A design review of a minibinder against a sulfocyanin-like copper-binding protein

The target is a sulfocyanin-like copper-binding protein from Alicyclobacillaceae.

Target sequence: MLNKKLGLAGLPLLATFMLAGCGQTVDPPSSWFQVDQASQTVTMKVIGGYNSSNSYMNFNGASHGQIEIDIPVGYHVKIDFENKSGIPQDIGIYDGNRKLAFKGAGDSISAIQGNAGAGVMPGDSQTYKFDAAQAGTYRLASMLYYFPNDRQRHQDLGMWAVFKVVDGGQPSVQIK

Starting binder sequence: MSPEMKALVQKMFDILDEHDAANKALAQGGVSEEESARLGELKVKLKAEYFAADKRYLELAAQ

Structure prediction before any mutation:
């Protein structure tokens, strides 16, 4: 008789989903959020303009903070960003002062304005790697100005998700 | 909108179309290493031109 529960050490784990106390969460595809506990690494697939929701100003079809990402302090984070929208997009993890919260966690806002190295053109991809070094609540957002018309950034039009760095626990993602 | 601002918007749309054409060409099978490098360099140039036009547009819009 063989009851095999062995061999889970060192394997990547599927995302752990947290239930909200007053609502239900939706499981994203496992390809969008992968945890490797052996290396304490989270890999996130982020897709700008995944569908037509919010005039293509969405991440993975969500906007206005509908996605919440919780990462334990000290985790290594890899973001594989793909721009499926028809205009340039960026991605960054920003604090309440519109500064990048972690070194390497996207493009600074000052680098975006007129800098050829900023932003991701339609149909292109970019990888970002950083350490979730400081507990706090941040935003995953696009800070490019809305082309071709007004002075609002994509974040101001709802292109953002909640990015929390927490003391302890397991990495998780919720779609509310 | 001034004539210069209108021209910048049109230029930015034209750049996006040319960039998309480059991506479509790269996605086809049988692209040589030389042609792939040329298209990659073109995409870098187009990105730089797009954001230069955007910067100029934003400067004019702030006047």
């Amino acid at each position: 008789m063989l009851n095999k529960k062995l061999g889970l050490a060192g394997l990547p784990l599927l995302a752990t989903f947290m239930l909200a106390g007053c609502g239900q969460t939706v499981d994203p595809p496992s390809s969008w959020f992968q945890v490797d506990q052996a290396s304490q690494t989270v890999t996130m697939k982020v897709i700008g303009g995944y569908n037509s929701s919010n005039s293509y100003m969405n991440f993975n079809g969500a906007s206005h903070g509908q996605i919440e990402i919780d990462i334990p302090v000290g985790y290594h984070v890899k973001i594989d960003f793909e721009n499926k929208s028809g205009i340039p997009q960026d991605i960054g993890i920003y604090d309440g002062n519109r500064k990048l919260a972690f070194k390497g966690a996207g493009d600074s806002i000052s680098a975006i304005q007129g800098n050829a190295g900023a932003g991701v053109m339609p149909g292109d991809s970019q990888t970002y790697k950083f350490d979730a070094a400081q507990a706090g609540t941040y935003r995953l957002a696009s800070m490019l100005y809305y082309f071709p018309n007004d002075r609002q950034r994509h974040q101001d039009l709802g292109m953002w998700a909640v990015f929390k760095v927490v003391d302890g626990g397991q990495p998780s993602v919720q779609i509310k | 909108m001034s004539p210069e601002m209108k021209a910048l918007v049109q230029k930015m749309f034209d750049i996006l179309d040319e960039h998309d054409a480059a991506n479509k060409a790269l996605a086809q099978g049988g692209v040589s290493e030389e042609e792939s490098a040329r298209l990659g360099e073109l995409k870098v140039k187009l990105k730089a031109e797009y954001f230069a036009a955007d910067k100029r547009y934003l400067e004019l819009a702030a006047q």

All structures and binding effects described here come from computation rather than measurement.

The first variant makes the substitution L16E in the binder's first helix, where the leucine rests against target P88 and P122. It is predicted to impair binding severely, and the starting design remains the baseline. The model no longer finds a reliable placement for the binder. A likely reason is that the two prolines form a nonpolar surface, where a carboxylate would give up water without gaining a partner for its charge.

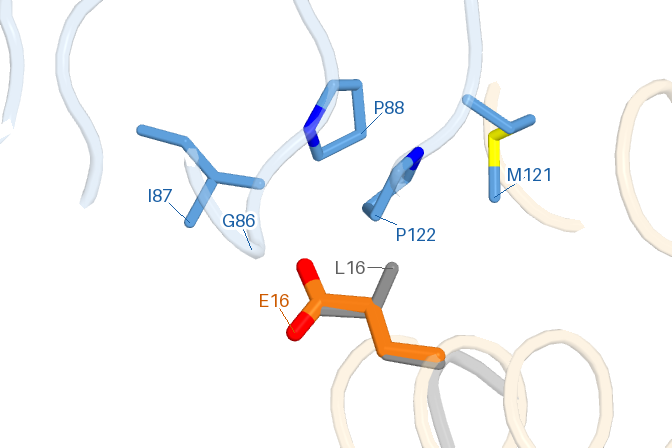
Close-up of L16E near target P88, M121 and P122, with the old side chain in gray, the new one in orange and target residues in blue. Throughout, dashed lines are the polar contacts of just the one model drawn; the description keeps to bonds found in a majority of the models.

Y50W and D54Q are tried together in the second helix. The tyrosine lies against target P88 and M121, while the aspartate makes no steady contact. The modelled interface improves, and this variant becomes the baseline. W50 keeps target P88 and now touches F147 in place of M121, and Q54 hydrogen-bonds to the backbone of target Y145. The larger ring may span the nonpolar patch better, and the longer amide reaches a polar partner, but the gain cannot be assigned to either alone.

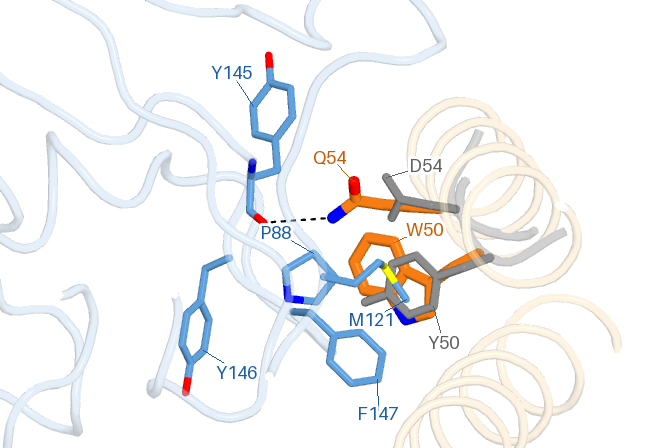
Y50W and D54Q, shown with target P88, M121, Y145 and F147.

V9W replaces a first-helix valine that touches target P148 in the new baseline. The result is a predicted loss, so the valine stays. The tryptophan contacts both F147 and P148 of the target, so the contacts do not explain the outcome. Its bulk may be awkward to accommodate beside this loop.

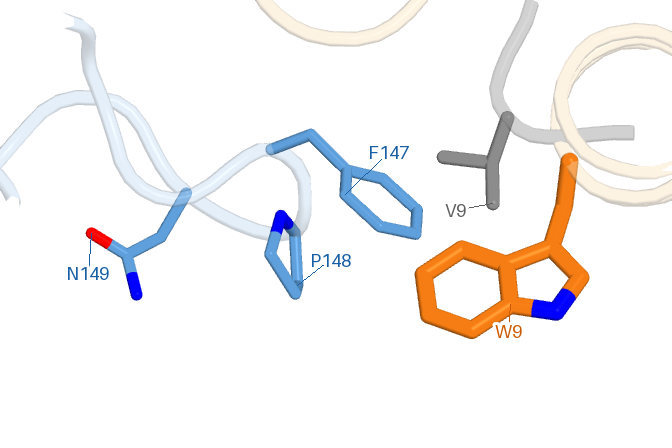
V9W beside target F147, P148 and N149.

Q54L changes the glutamine that hydrogen-bonds to the backbone of target Y145. This variant underperforms in silico and is set aside. The leucine only grazes target L144, and binder W50 loses its contact with target F147. Leucine has no side-chain donor or acceptor, so it probably gives up a useful polar link for very little packing.

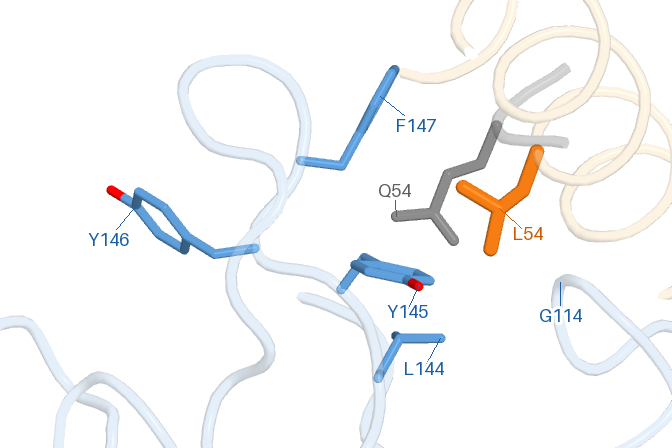
Q54L with target L144, Y145 and F147.

The next variant combines K47M and W50F, both in the second helix. The lysine lies along target G117 and M121 and hydrogen-bonds to the backbone of G117 and G119, while the tryptophan covers target P88 and F147. The modelled interface deteriorates sharply, and the baseline is unchanged. Both new side chains keep their packing partners, and binder Y57 and L58 even pick up target N149 and R151, but the backbone hydrogen bonds are gone. Methionine can mimic the hydrocarbon stem of lysine but not its amino group, which may matter against exposed carbonyls. The smaller ring at position 50 could also contribute.

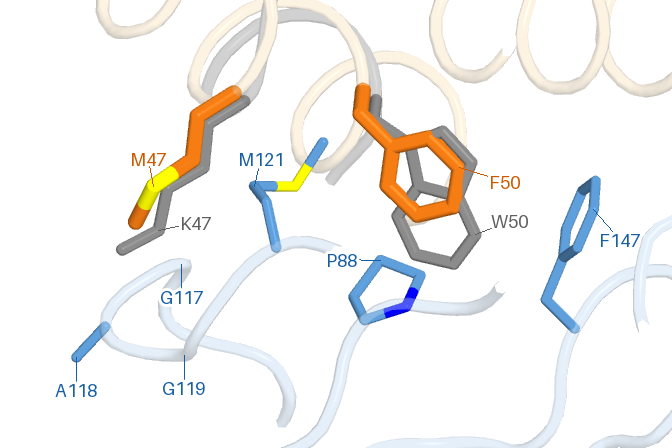
K47M and W50F among target P88, G117, G119, M121 and F147.

Y57G and A62P alter the end of the second helix, where the old residues only brush target P148 and R151, respectively. Predicted binding is essentially unchanged, and neither is adopted. The new residues are just as peripheral, while binder M5, M12 and L58 gain contact with target P148. Glycine and proline both tend to destabilize helices, so their tolerance suggests that the modelled interface asks little of these positions.

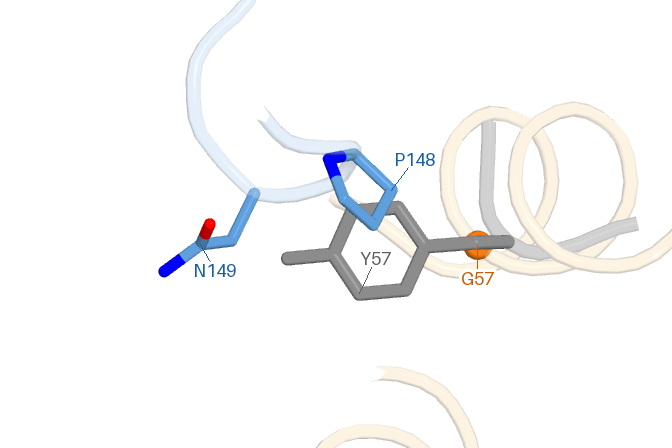
Y57G near target P148 and N149.

M12R replaces a first-helix methionine that leans on target F147. It brings a predicted gain and is carried forward, so the baseline now holds M12R, Y50W and D54Q. The arginine still packs against F147 and adds a salt bridge to target D150. Around it, binder W50 gains target M121, binder V9 loses target P148, and binder Q54 switches its hydrogen bond from the target Y145 backbone to D150. Arginine probably suits the site because its stem can cover the aromatic ring while its charged tip reaches the neighboring acid.

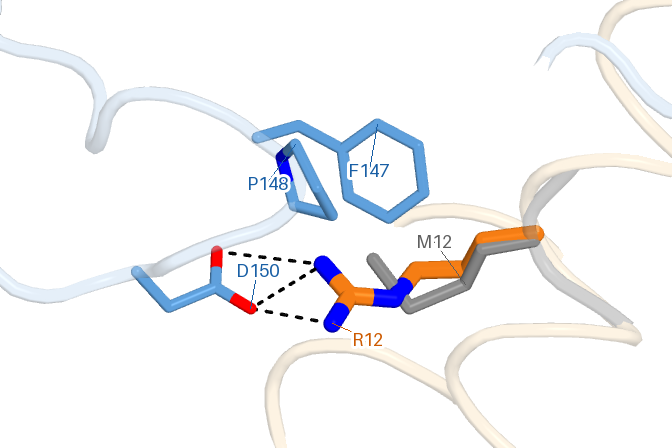
M12R with target F147, P148 and D150, the old binder laid onto the new pose.

H19K changes a first-helix histidine that packs against target M121 and hydrogen-bonds to D124. The substitution is predicted to impair binding and is dropped. The lysine keeps M121, forms a salt bridge with D124 and bonds to the backbone of target P122. However, binder N23 loses its own bond to D124, and binder L16 loses target P88. The lysine may be competing with its neighbors, so that a new salt bridge costs more than it adds.

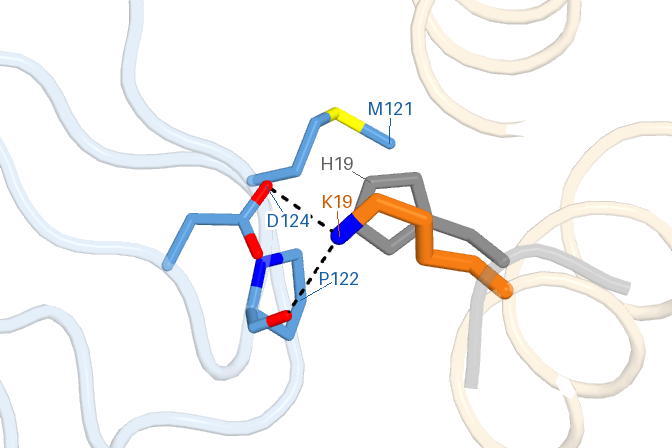
H19K alongside target M121, P122 and D124.

F13K removes a first-helix aromatic ring that contacts target F147 and P148. The variant performs about as well as the baseline in silico, and F13 is retained. The lysine still touches F147 but not P148, which suggests that the ring's extra coverage is worth little.

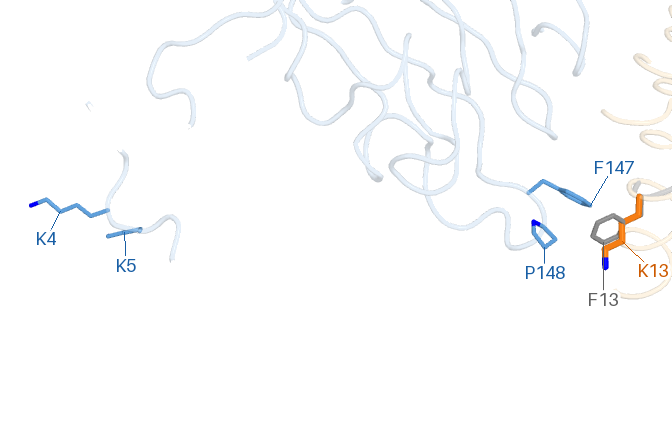
F13K with target F147, P148, K4 and K5.

N23R, farther along that helix, replaces an asparagine that hydrogen-bonds to target D124 and the backbone of P122. There is no appreciable predicted change, and the baseline stands. The arginine makes neither bond and lies against target G123, forming no salt bridge despite the nearby acid. The asparagine's bonds may be dispensable, or the new packing may offset their loss.

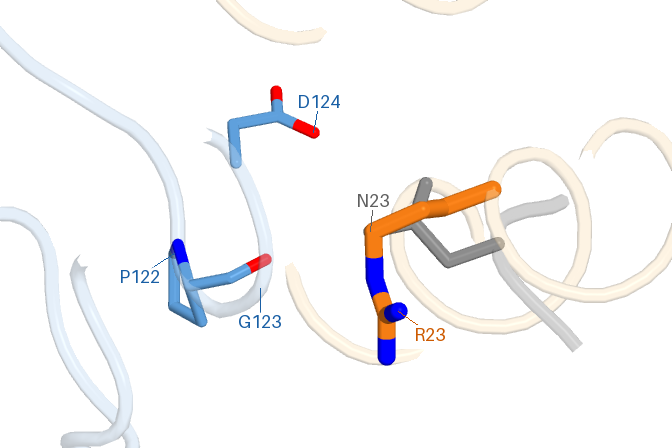
N23R next to target P122, G123 and D124.

D20E lengthens an acidic side chain in the first helix that has no lasting contact with the target. The modelled interface holds steady, and the aspartate is kept. The glutamate finds no stable partner either, as might be expected of a conservative change outside the contact surface.

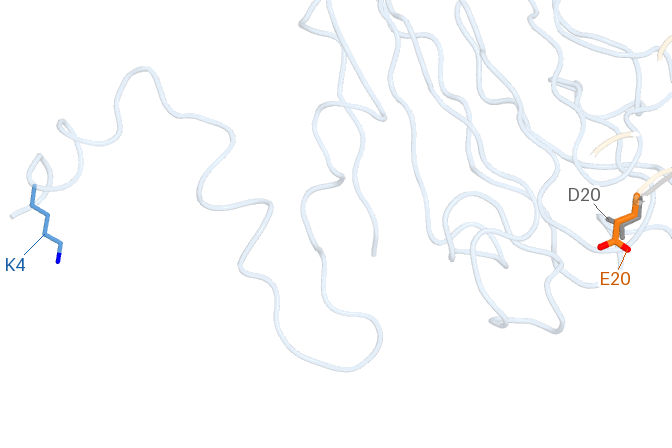
D20E, shown with target K4.

L16D and L58Y change one leucine in each helix. L16 sits against target P88, P122 and F147 in this baseline, and L58 against target Y145. The pair produces a large predicted loss and is rejected. No dependable binding pose emerges, so there are no new contacts to interpret. The resemblance to L16E makes an acid on the nonpolar patch the likelier cause, although L58Y is not tested separately.

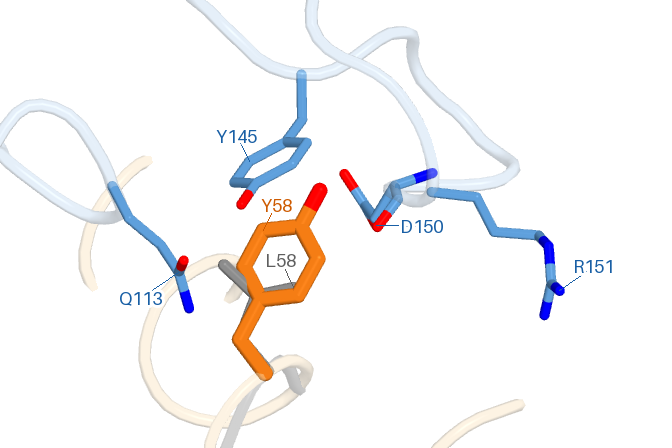
L58Y near target Y145, D150 and R151, the variant laid onto the earlier design's pose.

V9I is paired with R12L. Both old residues touch target F147, and the arginine also forms the salt bridge to D150. This variant falls far short of the baseline in silico and is discarded. I9 contacts target P148 instead, while L12 keeps F147 but cannot pair with the acid. Binder Q54 returns from target D150 to the Y145 backbone, binder Y57 also loses D150, and binder F13 loses target P148. Abandoning D150 is a plausible cause and fits the M12R result, though the extra bulk at position 9 may share the responsibility.

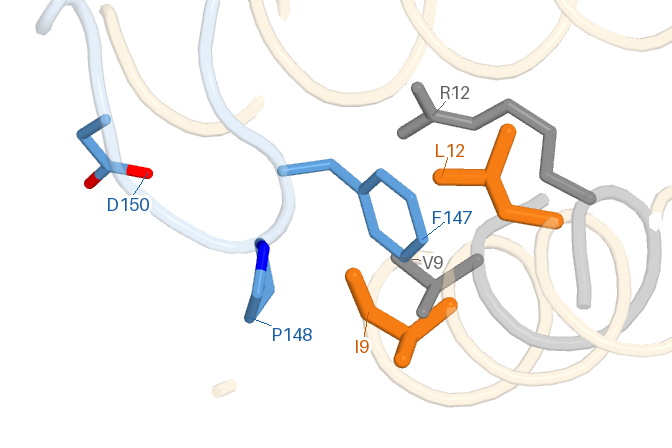
R12L and V9I with target F147, P148 and D150.

F13E puts an acid in place of the phenylalanine that touches target F147 and P148. The predicted effect is neutral, leaving the baseline as it is. Like the lysine before it, the glutamate retains only F147. Tolerance of either charge suggests a position at the rim, where a polar tip can stay in water.

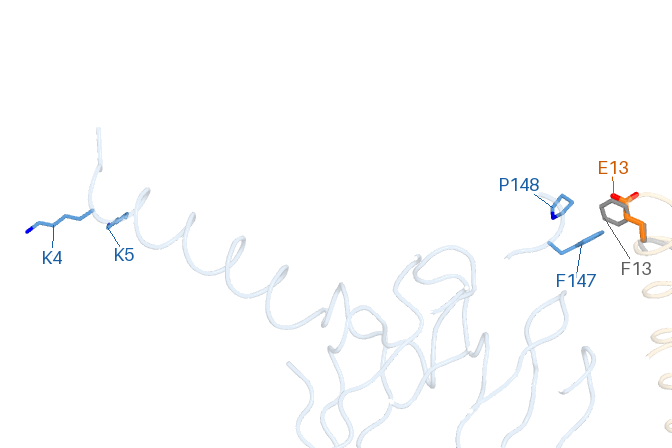
F13E with target F147, P148, K4 and K5.

F13Q exchanges the same ring, with its contacts to target F147 and P148, for an uncharged amide. Predicted binding again stays level, and the substitution is not taken up. The glutamine scarcely reaches F147, so even that contact appears optional for this position.

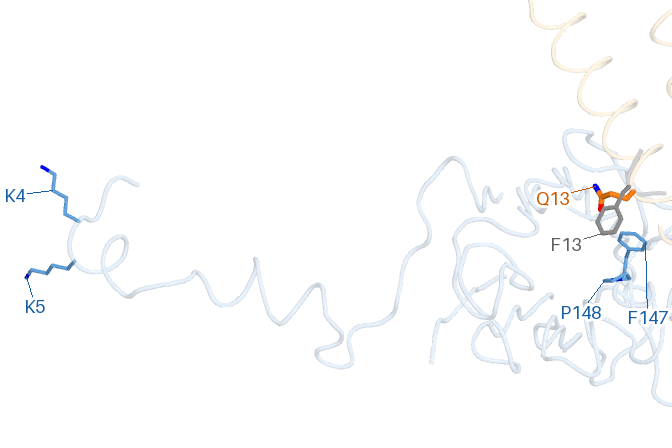
F13Q with target F147, P148, K4 and K5.

K47Y and Q54A are made together. The lysine packs along target G119 and M121 and bonds to the G119 backbone, while the glutamine bonds to target D150. Binding is predicted to be greatly impaired, so both original residues stay. The binder shifts on the target, with Y47 touching G117, G119 and M121 and bonding to the backbone of both glycines, while A54 makes no steady contact. The missing polar link at position 54 would fit the Q54L result. The rigid tyrosine might also displace the helix despite its added contacts, and the two effects cannot be separated.

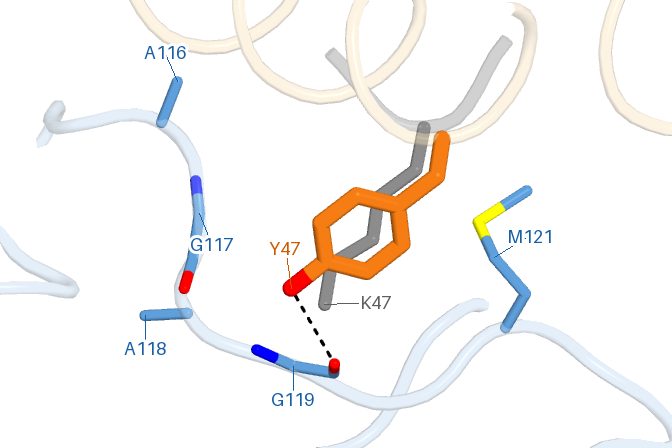
K47Y against target G117, G119 and M121.

R12Q and K43Y replace a basic residue in each helix. The arginine packs on target F147 and pairs with D150, and the lysine pairs with target D124. The modelled interface deteriorates markedly, and the baseline is kept. Q12 retains only F147, while Y43 packs against D124 and hydrogen-bonds to it. The pose moves, and binder H19, W50 and Q54 lose target D124, M121 and D150, respectively. Removing both salt bridges probably loosens the binder's hold on either side of the nonpolar patch, though the share of each is unknown.

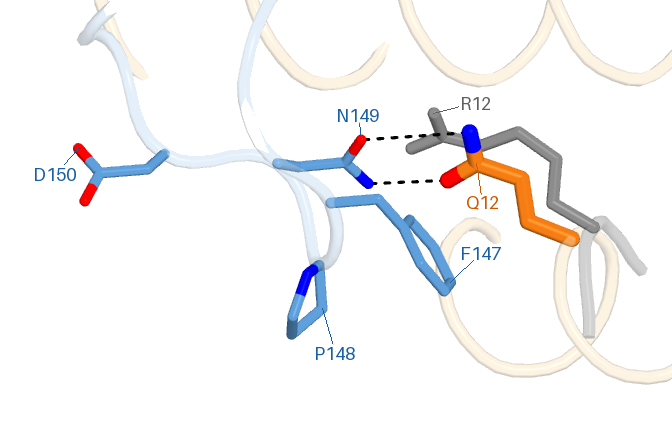
R12Q beside target F147, P148 and D150.

L16I swaps the leucine lying against target P88, P122 and F147 for its isomer. The variant is on a par with the baseline in silico, and the leucine remains. The isoleucine keeps only F147. Set beside the acidic variants, this suggests that nonpolar character matters more here than touching the prolines themselves.

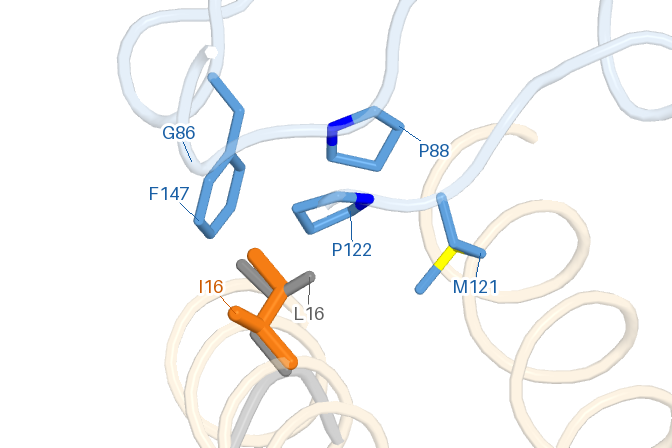
L16I among target P88, P122 and F147.

The best design overall is the baseline carrying M12R, Y50W and D54Q. It far outperforms the starting design in silico, and its interface is predicted with confidence.

Final binder sequence: MSPEMKALVQKRFDILDEHDAANKALAQGGVSEEESARLGELKVKLKAEWFAAQKRYLELAAQ

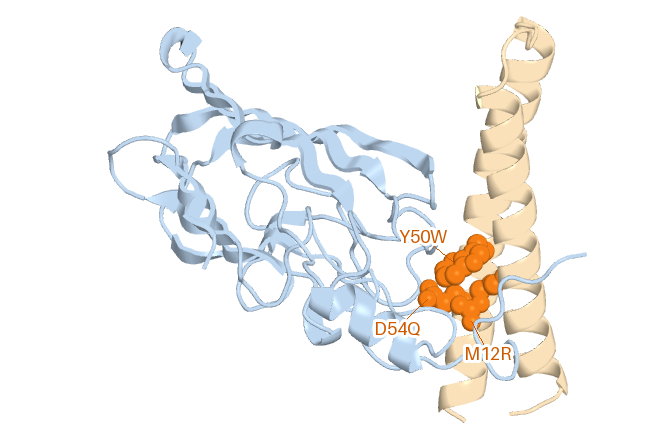
The whole final complex, with the target in pale blue, the binder in pale orange and the side chains that differ from the start as orange spheres.

The predictions favor a binder that covers the target's nonpolar patch of P88, M121, P122 and F147 and offers polar partners to the flanking D124 and D150. Over the patch, they favor leucine or isoleucine at binder position 16 and a large aromatic at 50, although the tryptophan is never tested alone. Binder F51 adds packing against target P88, A116 and L144, but is never varied.

On the target's D150 side, arginine at binder position 12 has the clearest support, with a hydrogen-bonding glutamine at 54. On the D124 side, the models prefer histidine to lysine at binder position 19. Binder K43, paired with target D124, and K47, bonded to the target's glycine-rich loop, are worth keeping, though the evidence for both comes from double substitutions. Binder positions 13, 20, 23, 57 and 62 tolerate the changes tried and offer the most apparent freedom.

The predictions argue against an acid at position 16, a bulky aromatic at 9, a nonpolar residue at 54, and combinations that remove the basic residues at 12, 43 or 47. They do not reward extra contacts as such, and generally favor side chains that match the local chemistry while leaving their neighbors' interactions intact.